The target is the lysozyme inhibitor LprI N-terminal domain-containing protein from Eikenella.

Target sequence: MNRLAMILALLPLAATAQPTAQQCQQINRDSIEVMTYLFACTDNDTFALSQAAEQQADKLMQLSKPCFNRDQEAWWQENGAQVEAERARYDTGADADTSAVCRQRRTHIQRILRRYR

Starting nanobody, numbered sequentially along the chain: QVQLQESGGGLVQPGGSLRLSCAASGDISKFLLTGWYRQSPGKQRELVATITSTGTAKHVYSVKGRFTISRENAKNAWYLQMNSLKPEDTGVYYCHAFSFGEGFSWGQGTQVTVSS

Here is the predicted structure of the unmutated complex.
């Protein structure tokens, strides 16, 4: 059952120790912005994050897991408005307009991710 | 790792309909967002529609009123009903998902061709 894991699979979970409710507020805000960007802007690497930012995004996603799973109904009550606001940011009137939004947002997203070095 | 498998693509005349399905190999109730992308030859892959784990759907402007995304958590699947198809809808359609912790998952794509 043990596959030869990538070196990343051996990273200690201590870096992603269970966040407090207060820490989850910031983690939730940041994860909504980052995941919505990544969801909307995936096109073969044109808007790919830097390698460092990808590692930071992985850390954020691990930190986000308990924040979301602890009480998913409460999470949606508290965070659903932001999810919809971020989704609307990438909902443009023409096929090419999403590329312009993705170009503008990439630097902002990488700045957010520096919180998760 | 959850695997995603698309089905339902094919050749259809303009004005016709297709229904795409994405089957997941595991529990999708934890997927915050599930959706569909498409890629036409020579173009960037683009978002088509998303639906949250709570059932809130959103469609990009070019397909609004013609396409409908839906999601069945109990069946570990989501769908794209595509009506009033146009030649510009031609492309490879990918199902796509995001969950916290695991990140993003992609299907392998299904071809949709709208032509006379």
């Amino acid at each position: 059952m043990n596959r030869l894991a990538m070196i990343l699979a051996l990273l200690p979970l201590a870096a992603t120790a269970q966040p407090t409710a207060q820490q989850c507020q910031q983690i939730n805000r940041d994860s909504i912005e980052v995941m919505t960007y990544l969801f909307a802007c995936t096109d073969n690497d044109t808007f790919a994050l830097s390698q460092a930012a990808e590692q930071q995004a992985d850390k954020l996603m691990q930190l986000s897991k308990p924040c979301f799973n602890r009480d998913q109904e409460a999470w949606w009550q508290e965070n659903g408005a932001q999810v919809e606001a971020e989704r609307a940011r990438y909902d443009t009137g023409a096929d090419a307009d999403t590329s312009a939004v993705c170009r503008q947002r990439r630097t902002h997203i990488q700045r957010i991710l520096r919180r998760y070095r | 790792q959850v695997q995603l498998q698309e089905s339902g693509g094919g050749l259809v005349q303009p004005g016709g309909s297709l229904r795409l399905s994405c089957a997941a190999s595991g529990d999708i109730s934890k997927f915050l967002l599930t959706g569909w992308y498409r890629q036409s030859p020579g173009k960037q892959r683009e978002l088509v529609a998303t639906i949250t784990s709570t059932g809130t759907a959103k469609h990009v402007y070019s397909v609004k009123g013609r396409f409908t995304i839906s999601r069945e958590n109990a069946k570990n699947a989501w769908y794209l009903q595509m009506n009033s198809l146009k030649p510009e809808d031609t492309g490879v359609y990918y199902c796509h998902a995001f969950s916290f912790g695991e990140g993003f998952s992609w299907g392998q794509g299904t071809q949709v061709t709208v032509s006379s």

None of these binders was made or assayed, so all structures and binding effects are predictions.

The first design carried F100W. The binder's Phe100, in CDR3, lay against the target's helical residues Ser31, Met61, Ser64, Lys65, Phe68 and Trp75. Predicted affinity was lower than for the starting nanobody, which remained the incumbent. No reliable pose emerged, perhaps because the larger indole did not fit the site.

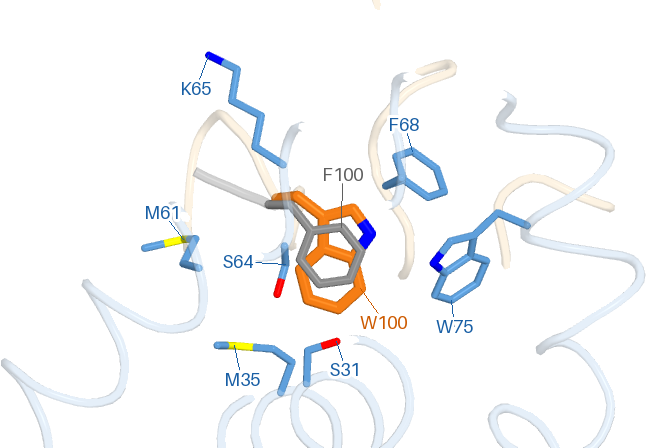
F100W near the target's Met61, Phe68 and Trp75, with the old side chain gray, the new one orange and target residues blue. These views use one predicted model apiece and draw its polar contacts as dashes; the description keeps to bonds found in a majority of the models.

F100R put a flexible, charged chain in place of the same ring. Predicted affinity was far lower, and the binder could not be placed with confidence. A positive charge probably suited neither the nonpolar surfaces nor the target's Lys65.

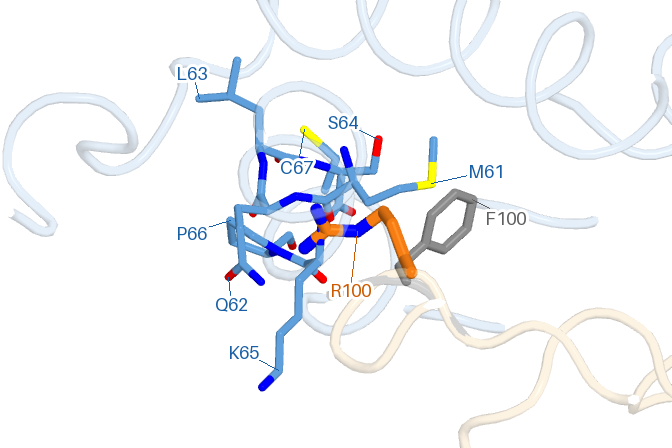
F100R laid onto the incumbent's pose, near the target's Met61, Ser64 and Lys65.

K58H changed a CDR2 lysine that rested on the target's Arg87, Ala88 and Asp91 and formed a salt bridge with the last. Predicted affinity was about the same, and the incumbent stayed. Histidine kept the packing without the bridge. The binder's Lys64 paired with Asp91 instead, possibly compensating, while its Tyr37 lost a hydrogen bond to the target's Ala40 backbone.

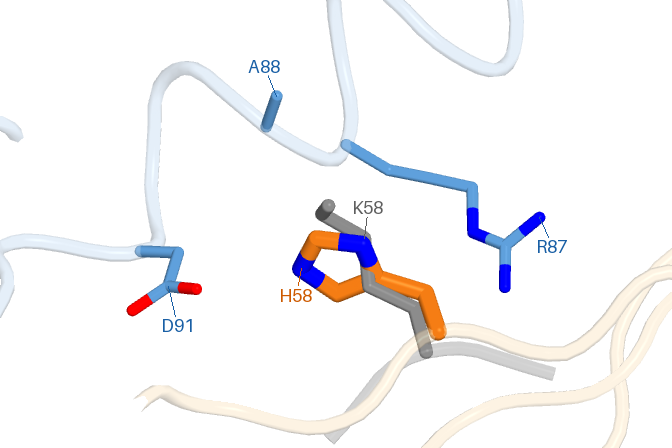
K58H beside the target's Arg87, Ala88 and Asp91.

In I51T/A97L, the edited residues were Ile51 of CDR2 and Ala97 of CDR3, which only grazed the target's Arg87 and Phe39, respectively. The pair gave lower predicted affinity. The pose changed, and neither new residue held a steady target contact. One or both edits may have disturbed the binder's own packing.

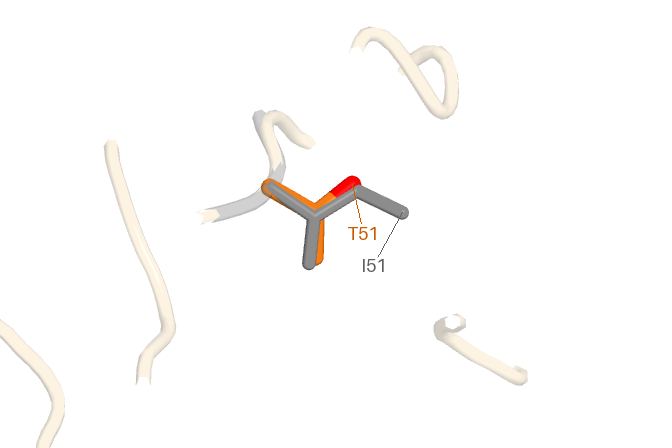
I51T, with the old binder laid onto the new pose and no target residue close enough to draw.

F100L placed a branched aliphatic group in the site between the target's Met61, Phe68 and Trp75. Predicted affinity was lower. Leucine reached only Phe68, and the binder's Leu32 came off the target's Met35. Hydrophobicity apparently did not suffice without the broad, flat ring.

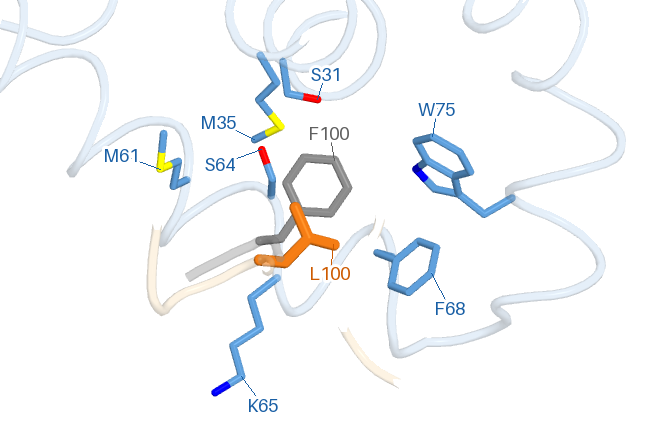
F100L among the target's Met61, Phe68 and Trp75.

L33M altered a CDR1 leucine lying on the target's Met35, Phe39 and Arg87. This design had lower predicted affinity. Methionine kept Phe39 and Arg87, but both it and the binder's Leu32 lost the target's Met35, and Phe100 lost the target's Met61. The more flexible chain may have braced this patch less well.

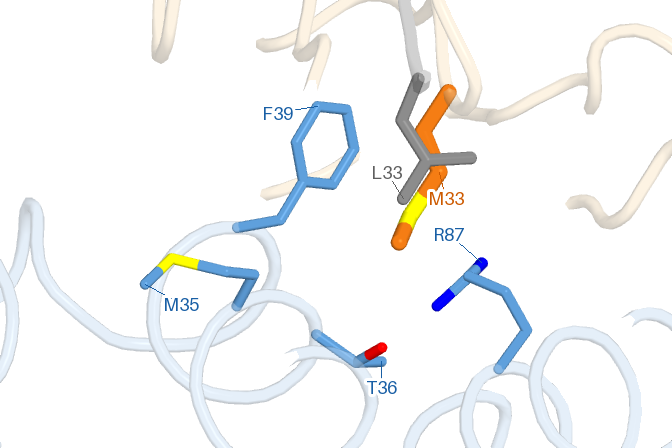
L33M near the target's Met35, Phe39 and Arg87.

K30S/L33F/K58H combined edits at that leucine, at the lysine paired with the target's Asp91, and at CDR1's Lys30, which brushed the target's Phe68, Asn69 and Gln72. Predicted affinity was higher, making this the incumbent. Ser30 settled against the target's Phe68, Phe33 covered its Thr36, Phe39 and Val83, and His58 hydrogen-bonded to its Asp91. The binder's Thr52 also gained a hydrogen bond to the target's Glu84, although some contacts elsewhere were lost. Since K58H alone had been neutral, the CDR1 edits were plausible contributors, but this design could not separate them.

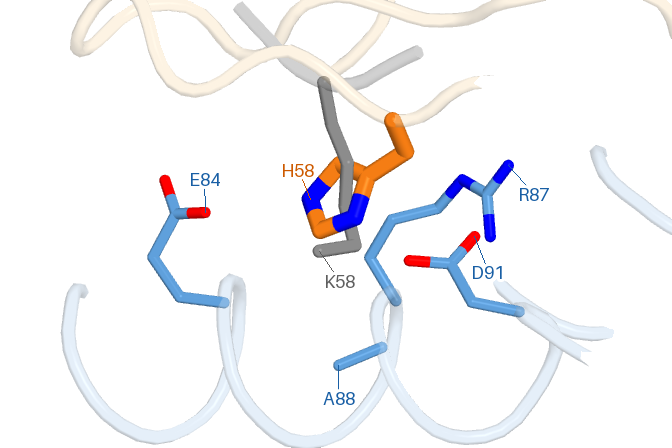
K58H among the target's Glu84, Arg87, Ala88 and Asp91.

F33W enlarged the ring now lying on the target's Thr36, Phe39 and Val83. The result was lower predicted affinity. Tryptophan traded Thr36 for the target's Met35, which the binder's Phe104 lost, and the hydrogen bonds from the binder's Tyr37 to Ala40 and Thr52 to Glu84 disappeared. The extra bulk probably shifted its neighbors.

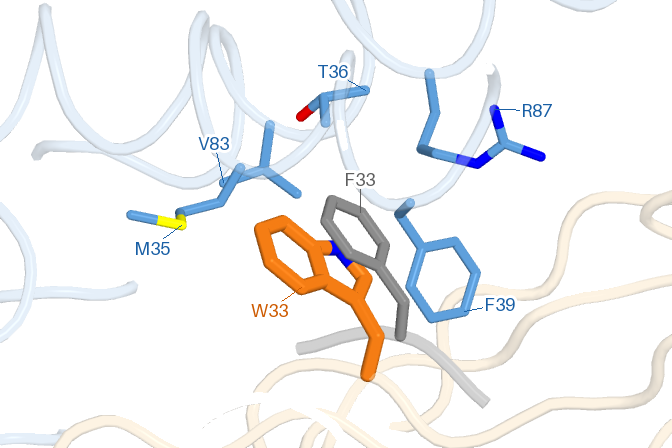
F33W beside the target's Met35, Thr36, Phe39 and Val83.

F33Y/G35M/F100V edited that same CDR1 ring, the binder's Gly35 at the fringe of the target's Phe39, and the CDR3 ring against the target's Phe68 and Trp75. Predicted affinity was far lower, with no dependable pose. Losing Phe100 was a likely cause, given the earlier edits there, though the added hydroxyl or methionine could also have interfered.

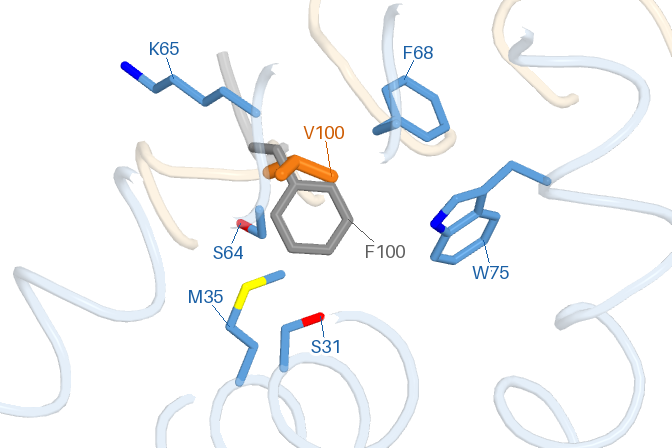
F100V near the target's Lys65, Phe68 and Trp75.

F100A cut the ring that touched the target's Ser31, Ser64, Lys65, Phe68 and Trp75 down to a methyl group. Far lower predicted affinity followed, and the binding pose was uncertain. Alanine presumably left the site largely empty.

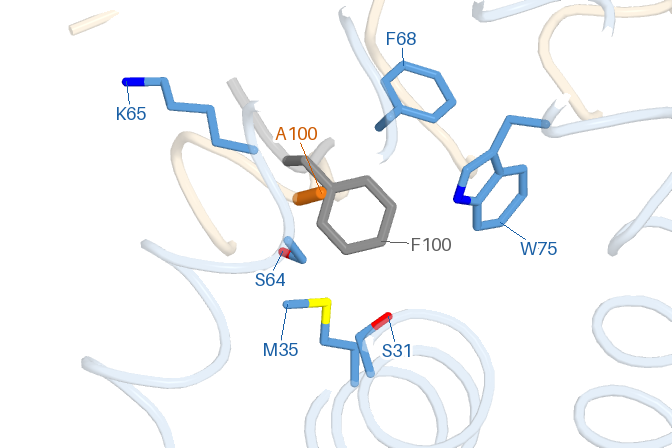
F100A near the target's Ser31, Phe68 and Trp75.

F100H offered the same target residues a smaller, polar aromatic ring. Predicted affinity was far lower. Histidine retained Ser64, Phe68 and Trp75 but lost Ser31 and Lys65, and the binder's Phe104 left the target's Met35. Burying polar nitrogens here may have carried a cost that aromaticity could not repay.

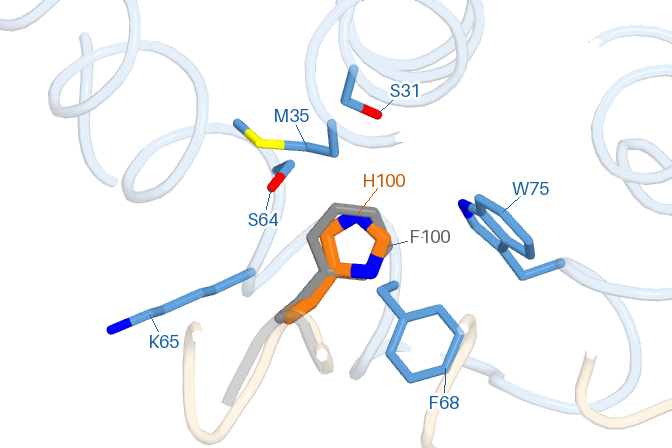
F100H among the target's Ser64, Phe68 and Trp75.

T34M replaced a CDR1 threonine in only marginal contact with the target's Phe39. With higher predicted affinity, this design became the incumbent. The contacts did not explain the gain: methionine was equally peripheral, and the binder's Tyr37, Phe98 and Phe100 each lost an interaction. This position usually faces a nanobody's core, so better internal packing was one possibility.

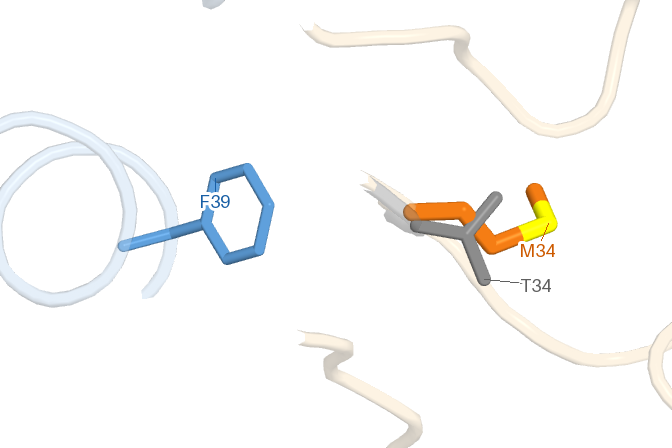
T34M beside the target's Phe39.

F33L restored the original leucine where phenylalanine spanned the target's Thr36, Phe39, Val83 and Arg87. Predicted affinity was lower. Leucine kept all but Val83, suggesting that the ring's reach had contributed to the earlier three-edit gain. Reach alone seemed insufficient, since tryptophan had also touched Val83.

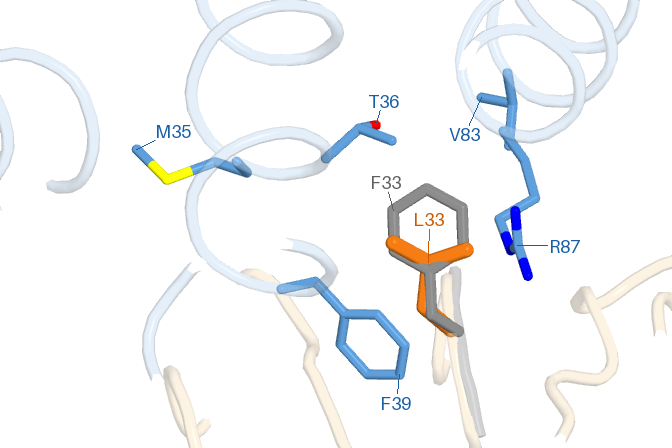
F33L near the target's Thr36, Phe39, Val83 and Arg87.

G101D added an acidic side chain to a CDR3 glycine that scarcely met the target's Lys65. Predicted affinity was higher, and the edit was carried forward. Asp101 hydrogen-bonded to the target's Asn69, which apparently outweighed a lost salt bridge between the binder's Arg45 and the target's Asp43. Nearby Lys65 may also have favored the negative charge.

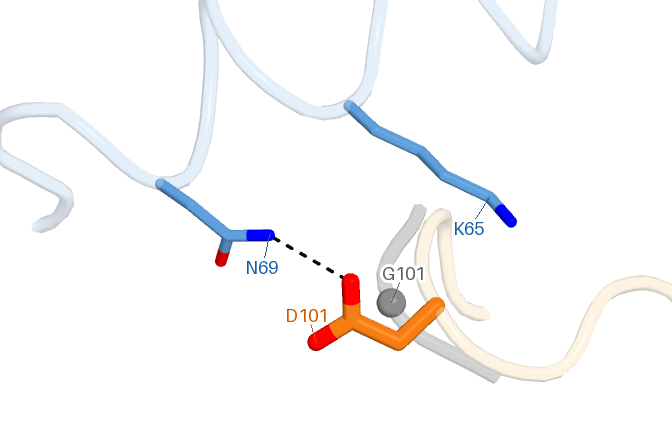
G101D beside the target's Lys65 and Asn69.

L32I/S53G changed CDR1's Leu32, which lay on the target's Phe68 and Trp76, and CDR2's Ser53, also against Trp76. The pair yielded higher predicted affinity and became the incumbent. Isoleucine added the target's Trp75, glycine largely withdrew from Trp76, and the binder's His58 gained a hydrogen bond to the target's Glu84. A closer fit to the aromatic cluster was plausible, but neither edit was tried alone.

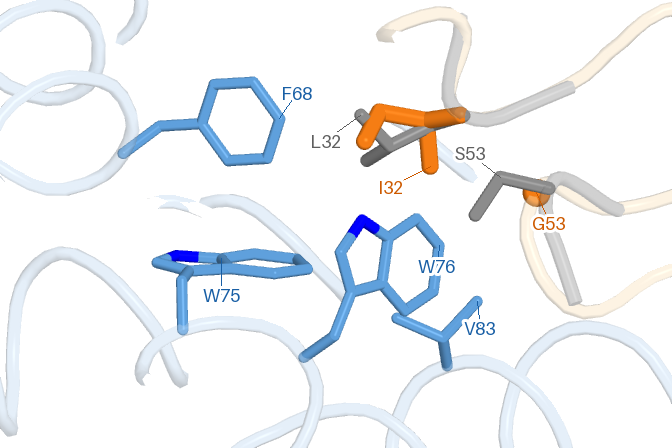
L32I/S53G near the target's Phe68, Trp75 and Trp76.

H58R replaced a histidine that hydrogen-bonded to the target's Glu84 and Asp91 and packed against its Arg87 and Ala88. Predicted affinity was essentially unchanged, so histidine stayed. Arginine formed salt bridges with both acids but brought its charge close to Arg87, and the binder's Ser30 and Tyr37 lost contacts. These effects may have cancelled.

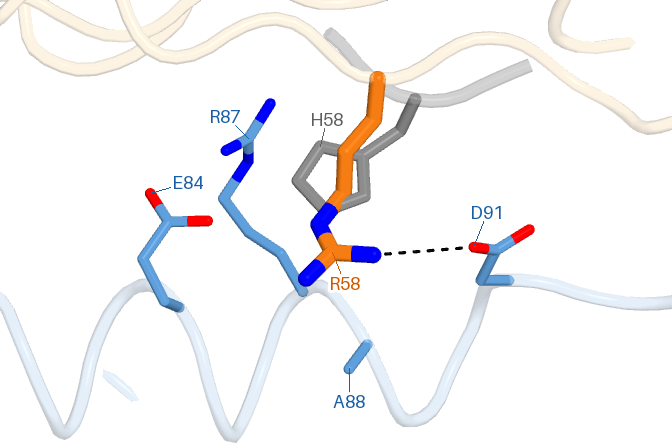
H58R among the target's Glu84, Arg87, Ala88 and Asp91.

The best design carried K30S/L32I/L33F/T34M/S53G/K58H/G101D, with a confidently modelled interface and far higher predicted affinity than the start.

Its sequence: QVQLQESGGGLVQPGGSLRLSCAASGDISSFIFMGWYRQSPGKQRELVATITGTGTAHHVYSVKGRFTISRENAKNAWYLQMNSLKPEDTGVYYCHAFSFDEGFSWGQGTQVTVSS

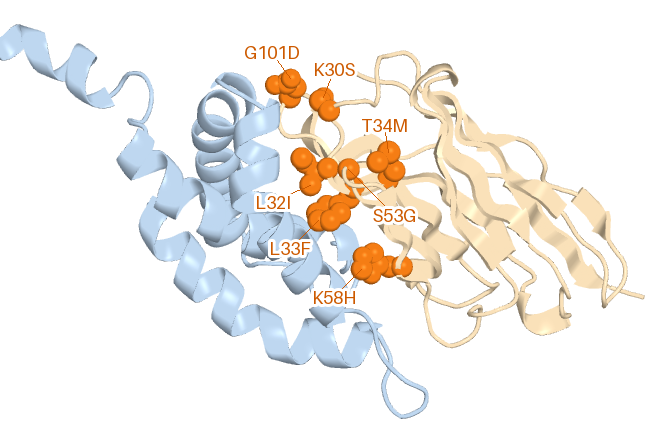
The final complex, with the target pale blue, the binder pale orange and side chains differing from the start as orange spheres.

The predictions favored a hydrophobic center with polar partners at its edges. Binder position 100 needed phenylalanine against the target's Phe68 and Trp75, and every replacement tried, whether larger, smaller or more polar, lowered predicted affinity. Position 33 also did best with phenylalanine, spanning the target's Thr36, Phe39 and Val83, while leucine, methionine and tryptophan were choices to avoid. Ile32 met the target's aromatic cluster, though its benefit was seen only alongside Gly53. The binder's Tyr37, Thr50, His96, Phe98 and Phe104, never varied, covered the target's surface around Met35 and Phe39.

At the edges, the predictions favored aspartate at binder position 101, facing the target's Asn69, and accepted lysine, histidine or arginine as a hydrogen-bond donor at 58, facing its Asp91. Extra salt bridges there brought no predicted advantage. Away from direct contact, they favored methionine at binder position 34 and disfavored the I51T/A97L pair.